The target is a DUF4145 domain-containing protein from Pseudoxanthomonas; the sequence used here may be a single domain of it. Its binding site combines an exposed stretch of β-strand, the proline-containing loop that follows, and parts of neighbouring helices.

Target sequence: MQPIGQSYDYQEFYTPEYFDPSPALIIVPEQCKSEVRSELKMAFAHAWGDPTSSSAHIRTATERLLDQLRIQKSVTAKGKRQRLTLHRRIELLSVKNPEASELLLAVKWIGNAGVHSGALTQQEVIDALDLLEGALSSLFDPHANRVKVLAKRINKRRGP

Starting design, a 64-residue minibinder: DRVTYESKDGAKITLRKDPDRPGRMTFTLEELFDLIDDAYAAGDLSEESYRDNRELLEAVAAAR

Predicted starting complex, target first:
């Protein structure tokens, strides 16, 4: 029901296509270092009208996040240095945080689909940002994550 | 139906007017104000960025 005394017979809608500086589209924990934050700011600015560019920044932000977490970038085999793929680096994270690893892997698959199709949708970018937010929460806010898990367990079994 | 507004400090928004909500990233003007207000309250926007965002949305409001 529209309010009485306001413009109830027409509602104008706006779709931003560029917004700089952009409000953050997810919660970015204070623990994220500047290289991660810089890429996320670009991802937010582009999410409004250029999902493909936004996705590229999300992928780079994920790589900078793994760098911040000191996840190995390369391996030496027979004296030859080889760079690890993003996928492999995310798998290495699973040793320390399997939940974040799973979420980041989903972020990677969304980004990869956009590269192959050439047309990433805005909804797919928003989904990727939501998954990344979950990974960041698991990595940097374990108390909030712990209470969410506790609540889910209590609600599932309807008791302590 | 696309317009661009710019603040005195170079902040910028480009908006498309839509007849309905084609997606999650489509808002009423009131919702856009709520978005930046909530971001500022959560600490996700600096005071300077918030002032810039407010200036942009106020220009949109004045043009209606």
């Amino acid at each position: 029901m529209q309010p009485i005394g306001q413009s109830y017979d027409y509602q104008e809608f706006y779709t931003p296509e560029y917004f700089d500086p952009s409000p953050a589209l997810i919660i970015v924990p204070e623990q994220c270092k500047s290289e991660v934050r810089s890429e996320l700011k670009m991802a937010f600015a582009h999410a409004w009208g250029d999902p493909t560019s936004s996705s590229a920044h999300i992928r780079t932000a994920t790589e900078r996040l793994l760098d911040q977490l000191r996840i190995q970038k390369s391996v030496t085999a027979k004296g030859k240095r080889q760079r690890l793929t993003l996928h492999r680096r995310i798998e290495l994270l699973s040793v320390k945080n399997p939940e974040a690893s799973e979420l980041l892997l989903a972020v990677k698959w969304i980004g990869n689909a956009g590269v192959h199709s050439g047309a990433l949708t805005q909804q797919e970018v928003i989904d990727a940002l939501d998954l990344l937010e979950g990974a960041l929460s698991s990595l940097f806010d374990p108390h909030a994550n712990r209470v969410k898990v506790l609540a889910k367990r209590i609600n599932k079994r309807r008791g302590p | 139906d696309r317009v661009t507004y710019e603040s005195k400090d170079g902040a910028k928004i480009t908006l498309r007017k839509d007849p309905d909500r084609p997606g999650r990233m489509t808002f009423t003007l009131e919702e856009l104000f709520d978005l930046i207000d909530d971001a500022y309250a959560a600490g996700d926007l600096s005071e300077e960025s918030y002032r810039d965002n407010r200036e942009l949305l106020e220009a949109v409001a004045a043009a209606r």

The binder's second strand pairs with the target's strand through backbone hydrogen bonds, and its helices lie against the loop. All structures and outcomes here are computed, and none of the binders has been made or tested. Each trial introduces one mutation into the parent, the best design up to that point, and is compared with it.

## Trial 1: Strand position 15

With arginine in place of Leu15, predicted affinity falls. The leucine packs against target Tyr14 and Pro16. Arginine keeps Tyr14 and forms a salt bridge with target Glu12, but leaves Pro16. The binder also shifts, breaking its Arg2 salt bridge to target Glu17 and changing the backbone pairing of its Lys12. The new charge pair apparently cannot repay this disturbance.

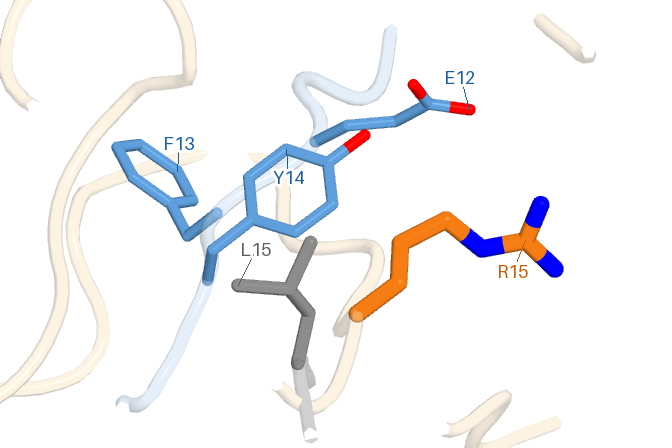
Arginine (orange) in place of Leu15 (gray) near target Glu12, Phe13 and Tyr14 (blue), with the old binder laid onto the new pose. Each close-up shows one of several predicted models, with close polar atoms joined by dashes; the text follows the consensus of the predictions, so the two can differ.

## Trial 2: Strand position 13

Valine in place of Ile13 is predicted to be harmless. Both residues are β-branched, suit a strand and rest against target Phe19, so isoleucine's extra carbon seems dispensable. The parent is kept, as it is after every tie.

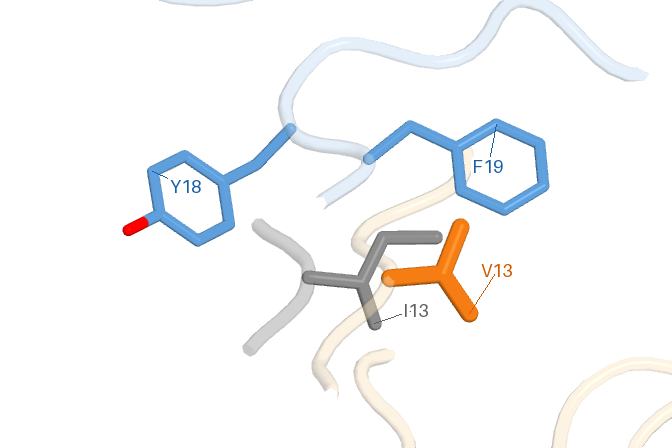
Valine in place of Ile13, beside target Tyr18 and Phe19.

## Trial 3: Loop position 22

Asparagine in place of Pro22 leaves predicted affinity about the same. The proline only grazes target Thr15 and the asparagine makes no lasting contact, so there is probably little to lose.

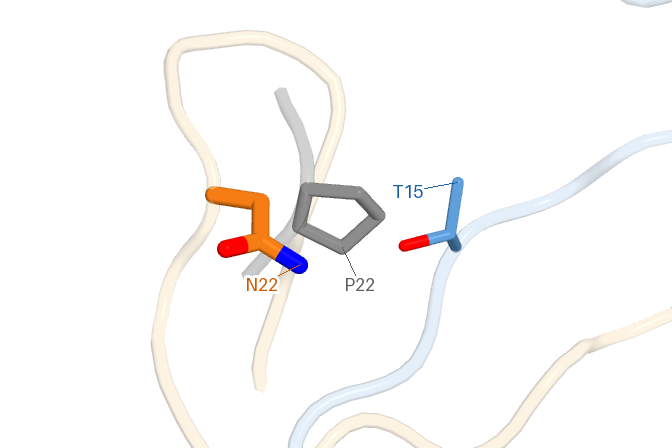
Asparagine in place of Pro22, near target Thr15.

## Trial 4: Strand position 18

For glutamate in place of Asp18, the predicted effect is neutral. The backbone hydrogen bond to target Phe13 and the hydrogen bond to target Thr15 both survive. The longer side chain adds packing against these residues without evident benefit, while binder Met25 loses touch with target Leu25.

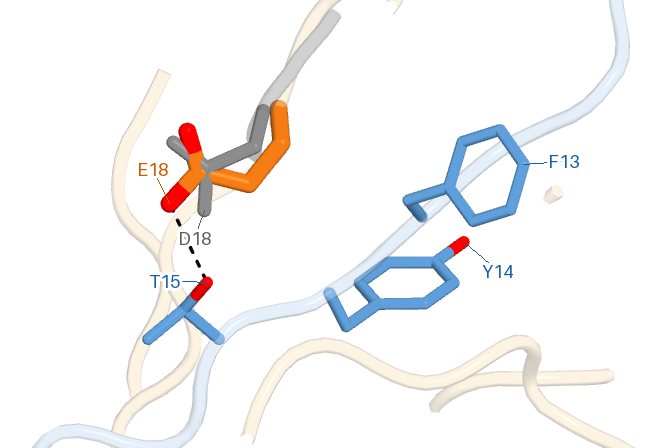
Glutamate in place of Asp18, with target Phe13, Tyr14 and Thr15.

## Trial 5: Loop position 24

Glutamine in place of Arg24 is expected neither to help nor to hurt. The salt bridge to target Asp130 disappears, and binder Met25 draws away from target Leu25 and Ile126. Salt bridges exposed to water often contribute little, which may be the case here.

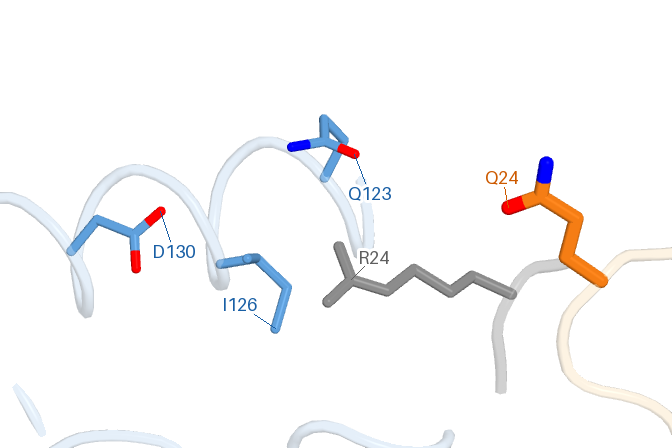
Glutamine in place of Arg24, near target Gln123, Ile126 and Asp130.

## Trial 6: Strand position 15

Phenylalanine in place of Leu15 brings a predicted loss. The ring meets target Tyr14 and Pro16 just as leucine does, so the contacts alone do not explain the result. Since arginine also fares worse, this spot may suit leucine's compact shape better than a larger side chain.

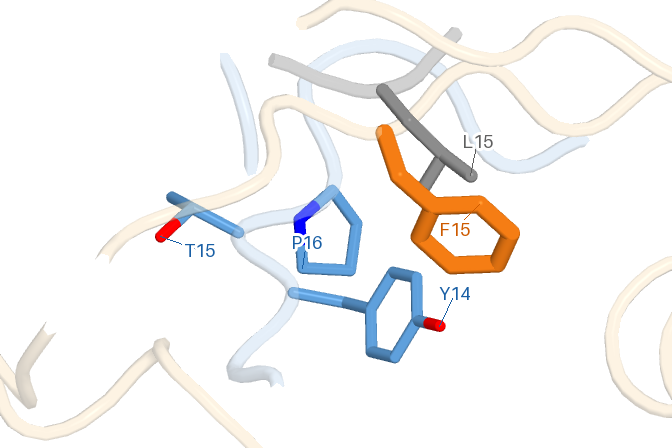
Phenylalanine in place of Leu15, against target Tyr14, Thr15 and Pro16.

## Trial 7: Helix position 30

With glycine in place of Glu30, predicted affinity holds steady. Neither residue, in the binder's first helix, engages the target consistently. Glycine tends to weaken helices, but no such cost is apparent.

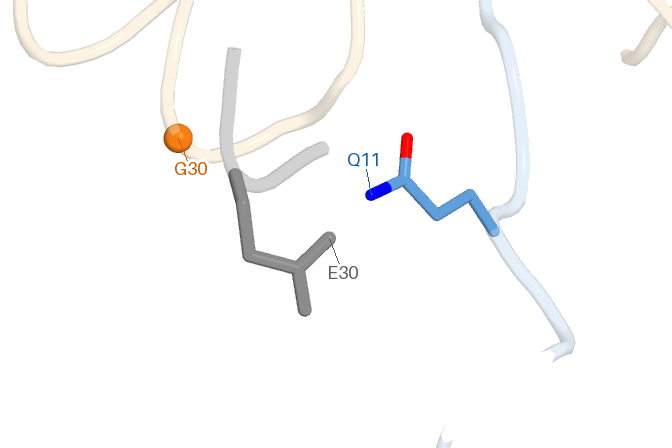
Glycine in place of Glu30, with target Gln11.

## Trial 8: Strand position 13

Arginine in place of Ile13 is predicted to be harmful. The parent's isoleucine lies on target Phe19, whereas the variant cannot be placed on the target with confidence. Any explanation is therefore tentative, but a long, charged side chain is a poor match for a spot that isoleucine and valine both suit.

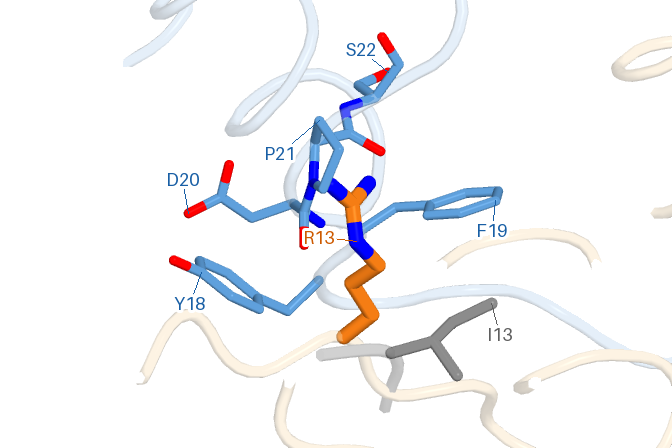
Arginine in place of Ile13, laid onto the earlier design's pose beside target residues Tyr18 to Ser22.

## Trial 9: Loop position 19

Leucine in place of Pro19 gives no predicted gain or loss. Proline skims target Phe13, and leucine only brushes that residue and target Gln11. Added hydrophobic surface presumably achieves little unless it is buried.

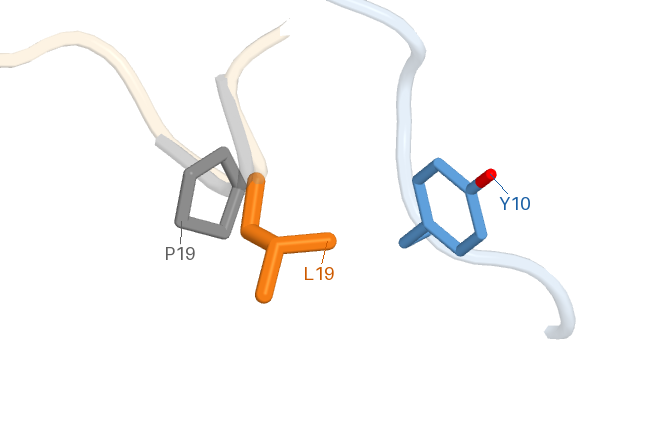
Leucine in place of Pro19 near target Tyr10, with the old binder laid onto the new pose.

## Trial 10: Loop position 45

The predicted effect of isoleucine in place of Leu45 is negligible. Either isomer covers target Pro23, suggesting that the exact branching matters little. Elsewhere, binder Leu29 meets target Tyr14, while binder Met25 parts from target Leu25 and Ile126.

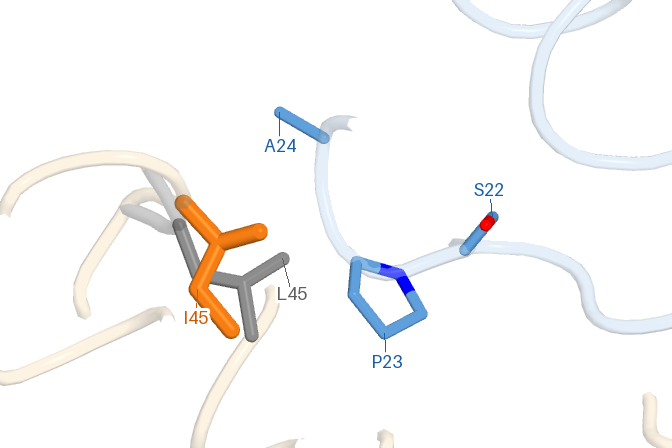
Isoleucine in place of Leu45 beside target Ser22, Pro23 and Ala24, with the old binder laid onto the new pose.

## Trial 11: Loop position 26

Valine in place of Thr26 makes little difference to predicted affinity. Similar in shape but without a hydroxyl, it keeps the packing on target Phe13 and gives up the hydrogen bond to target Thr15. Shape appears to count for more than that bond.

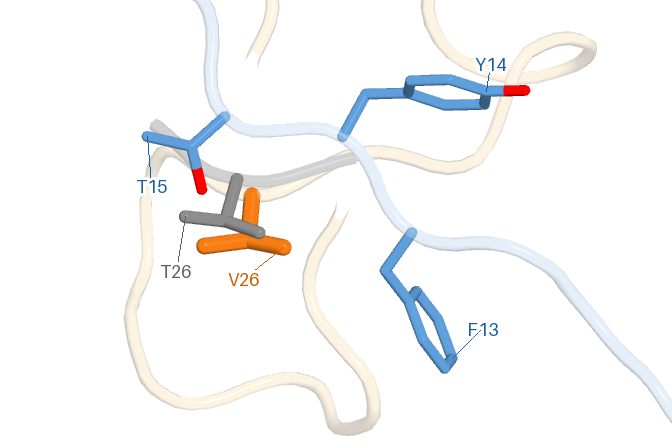
Valine in place of Thr26, with target Phe13, Tyr14 and Thr15.

## Trial 12: Loop position 25

Leucine in place of Met25 is predicted to be harmless. It retains methionine's contacts with target Trp48, Gln122 and Ile126, missing only target Leu25. Either nonpolar side chain seems adequate for this patch.

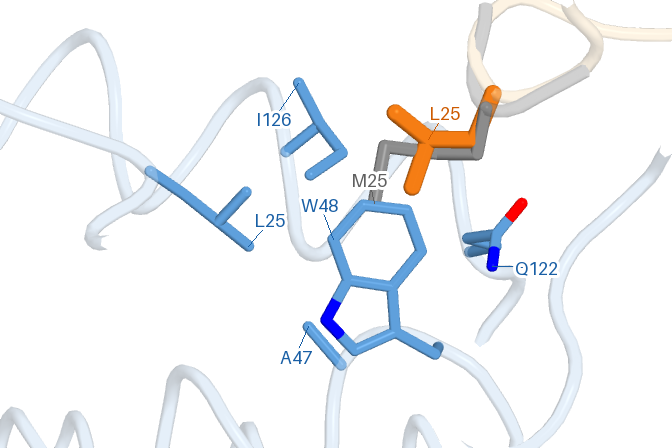
Leucine in place of Met25, among target Leu25, Ala47, Trp48, Gln122 and Ile126.

## Trial 13: Strand position 18

With asparagine in place of Asp18, predicted affinity is essentially unchanged. The hydrogen bonds to target Phe13 and Thr15 persist, with some added packing on Phe13. As aspartate, glutamate and asparagine perform alike, neither the charge nor the exact length appears important.

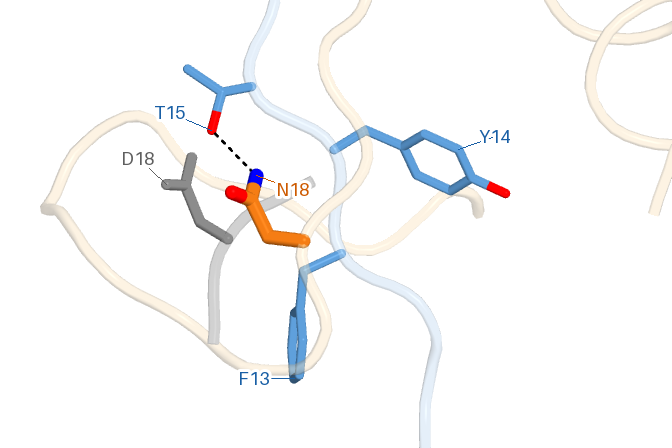
Asparagine in place of Asp18, with target Phe13, Tyr14 and Thr15.

## Trial 14: Loop position 44

Phenylalanine in place of Asp44 produces a large predicted gain. The aspartate, in the loop after the binder's first helix, touches only target Ala24. The ring keeps that contact and extends to Val28, Leu40, Lys41 and Phe44 of the target. These form a mostly nonpolar patch, to which even lysine can contribute its hydrocarbon stem.

Burying this surface under an aromatic ring, instead of leaving a carboxylate at its edge, probably explains the gain. Binder Ile13 also reaches target Pro16, and binder Arg64 meets target Glu12. This variant becomes the parent.

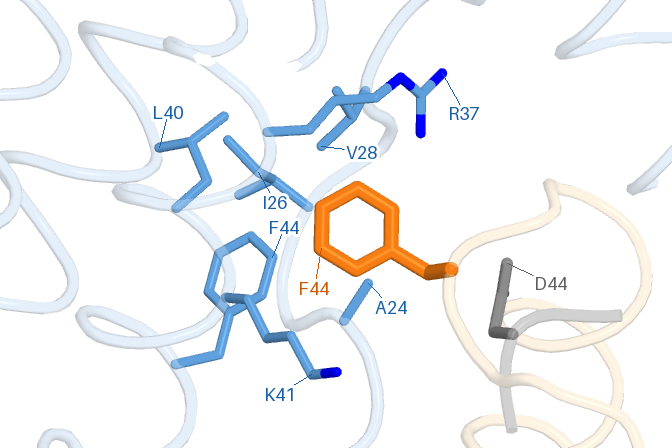
Phenylalanine in place of binder Asp44, with target residues including Ala24, Val28, Leu40, Lys41 and Phe44.

## Trial 15: Helix position 36

With valine in place of Ile36, predicted affinity rises. Both side chains bear on target Pro23, but binder Ala39 now also reaches target Ala24, while binder Arg64 leaves target Glu12. The smaller residue may let the first helix settle closer to the target's loop. The mutation is carried forward alongside binder Phe44.

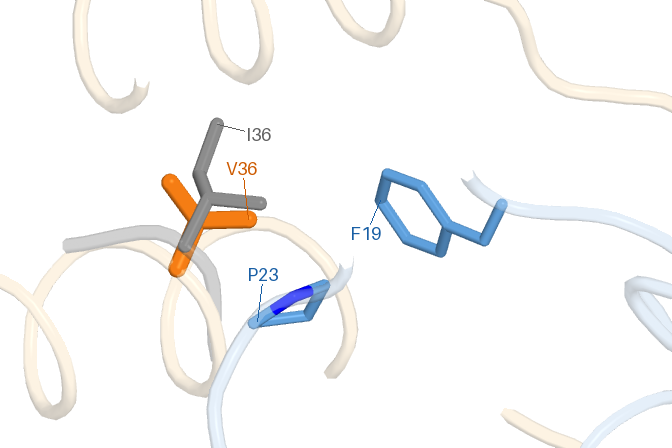
Valine in place of Ile36, beside target Phe19 and Pro23.

## Trial 16: Strand position 13

Tyrosine in place of Ile13 causes a large predicted loss. In the parent, isoleucine fits against target Pro16 and Phe19; with tyrosine, no reliable binding arrangement emerges. The cause is uncertain, though the results with valine, arginine and tyrosine together suggest room for only a modest nonpolar side chain.

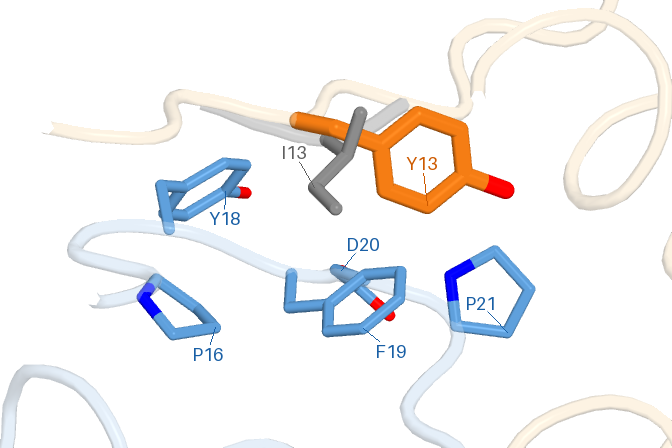
Tyrosine in place of Ile13, with target Pro16, Tyr18, Phe19, Asp20 and Pro21.

## Trial 17: Helix position 31

Leucine in place of Glu31 is expected to hurt badly. The glutamate has no stable contact with the target, yet the variant's position in the complex becomes uncertain. The contacts offer no explanation; an effect on the binder's own fold is one possibility.

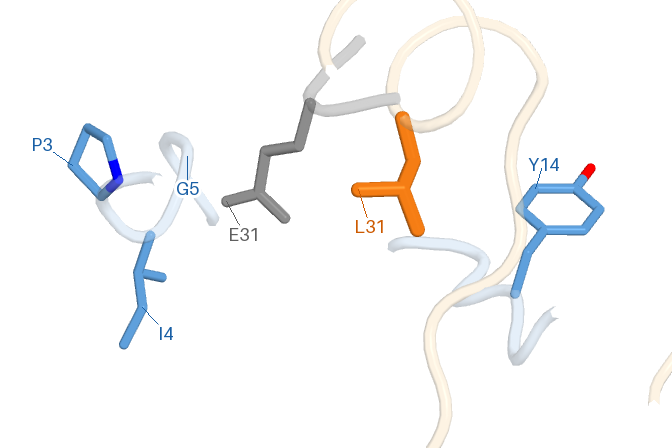
Leucine in place of Glu31, laid onto the earlier design's pose near target Pro3, Ile4, Gly5 and Tyr14.

## Trial 18: Loop position 26

For arginine in place of Thr26, the predicted effect is negative. Threonine's packing on target Phe13 and hydrogen bond to target Thr15 give way to glancing contacts with target Tyr14 and Thr15. Binder Pro22 moves onto Phe13, but binder Ile13, Arg16 and Arg21 lose packing on the target's strand. Because valine forfeits the same hydrogen bond without penalty, the disrupted packing is the likelier cause.

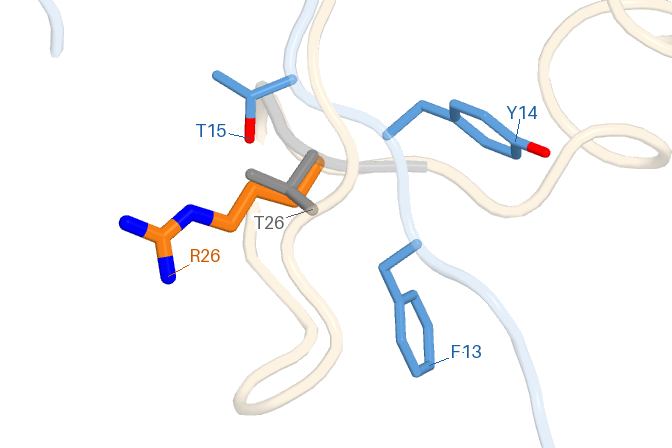
Arginine in place of Thr26, with target Phe13, Tyr14 and Thr15.

The best design overall is that of trial 15, which carries phenylalanine in place of Asp44 and valine in place of Ile36. Its interface is modelled with confidence, and its predicted affinity is far above that of the starting design.

Final sequence: DRVTYESKDGAKITLRKDPDRPGRMTFTLEELFDLVDDAYAAGFLSEESYRDNRELLEAVAAAR

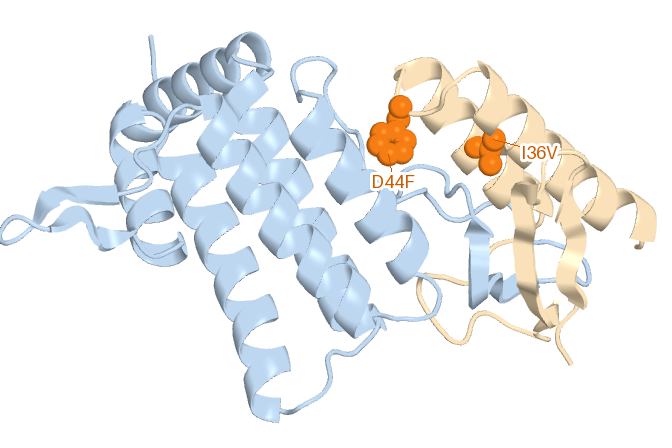
The whole final complex, with the target pale blue, the binder pale orange and the side chains that differ from the start as orange spheres.

The predictions favor a binder that pairs its backbone with the target's strand from Phe13 to Asp20 and covers the adjoining nonpolar surfaces. Along that strand they favor isoleucine or valine at binder position 13, against target Phe19; leucine at 15, against target Tyr14 and Pro16; and threonine or valine at 26, against target Phe13. Methionine or leucine at binder position 25 serves the patch around target Trp48. Over target Pro23, valine is preferred to isoleucine at binder position 36, and leucine or isoleucine suits 45. The largest predicted gain comes from phenylalanine at binder position 44, facing target Ala24, Val28, Lys41 and Phe44.

Binder positions 18, 19, 22, 24 and 30 tolerate the replacements tried. The predictions argue against long or aromatic side chains at 13 and 15, arginine at 26, and leucine in place of Glu31, even though that glutamate has no steady partner on the target.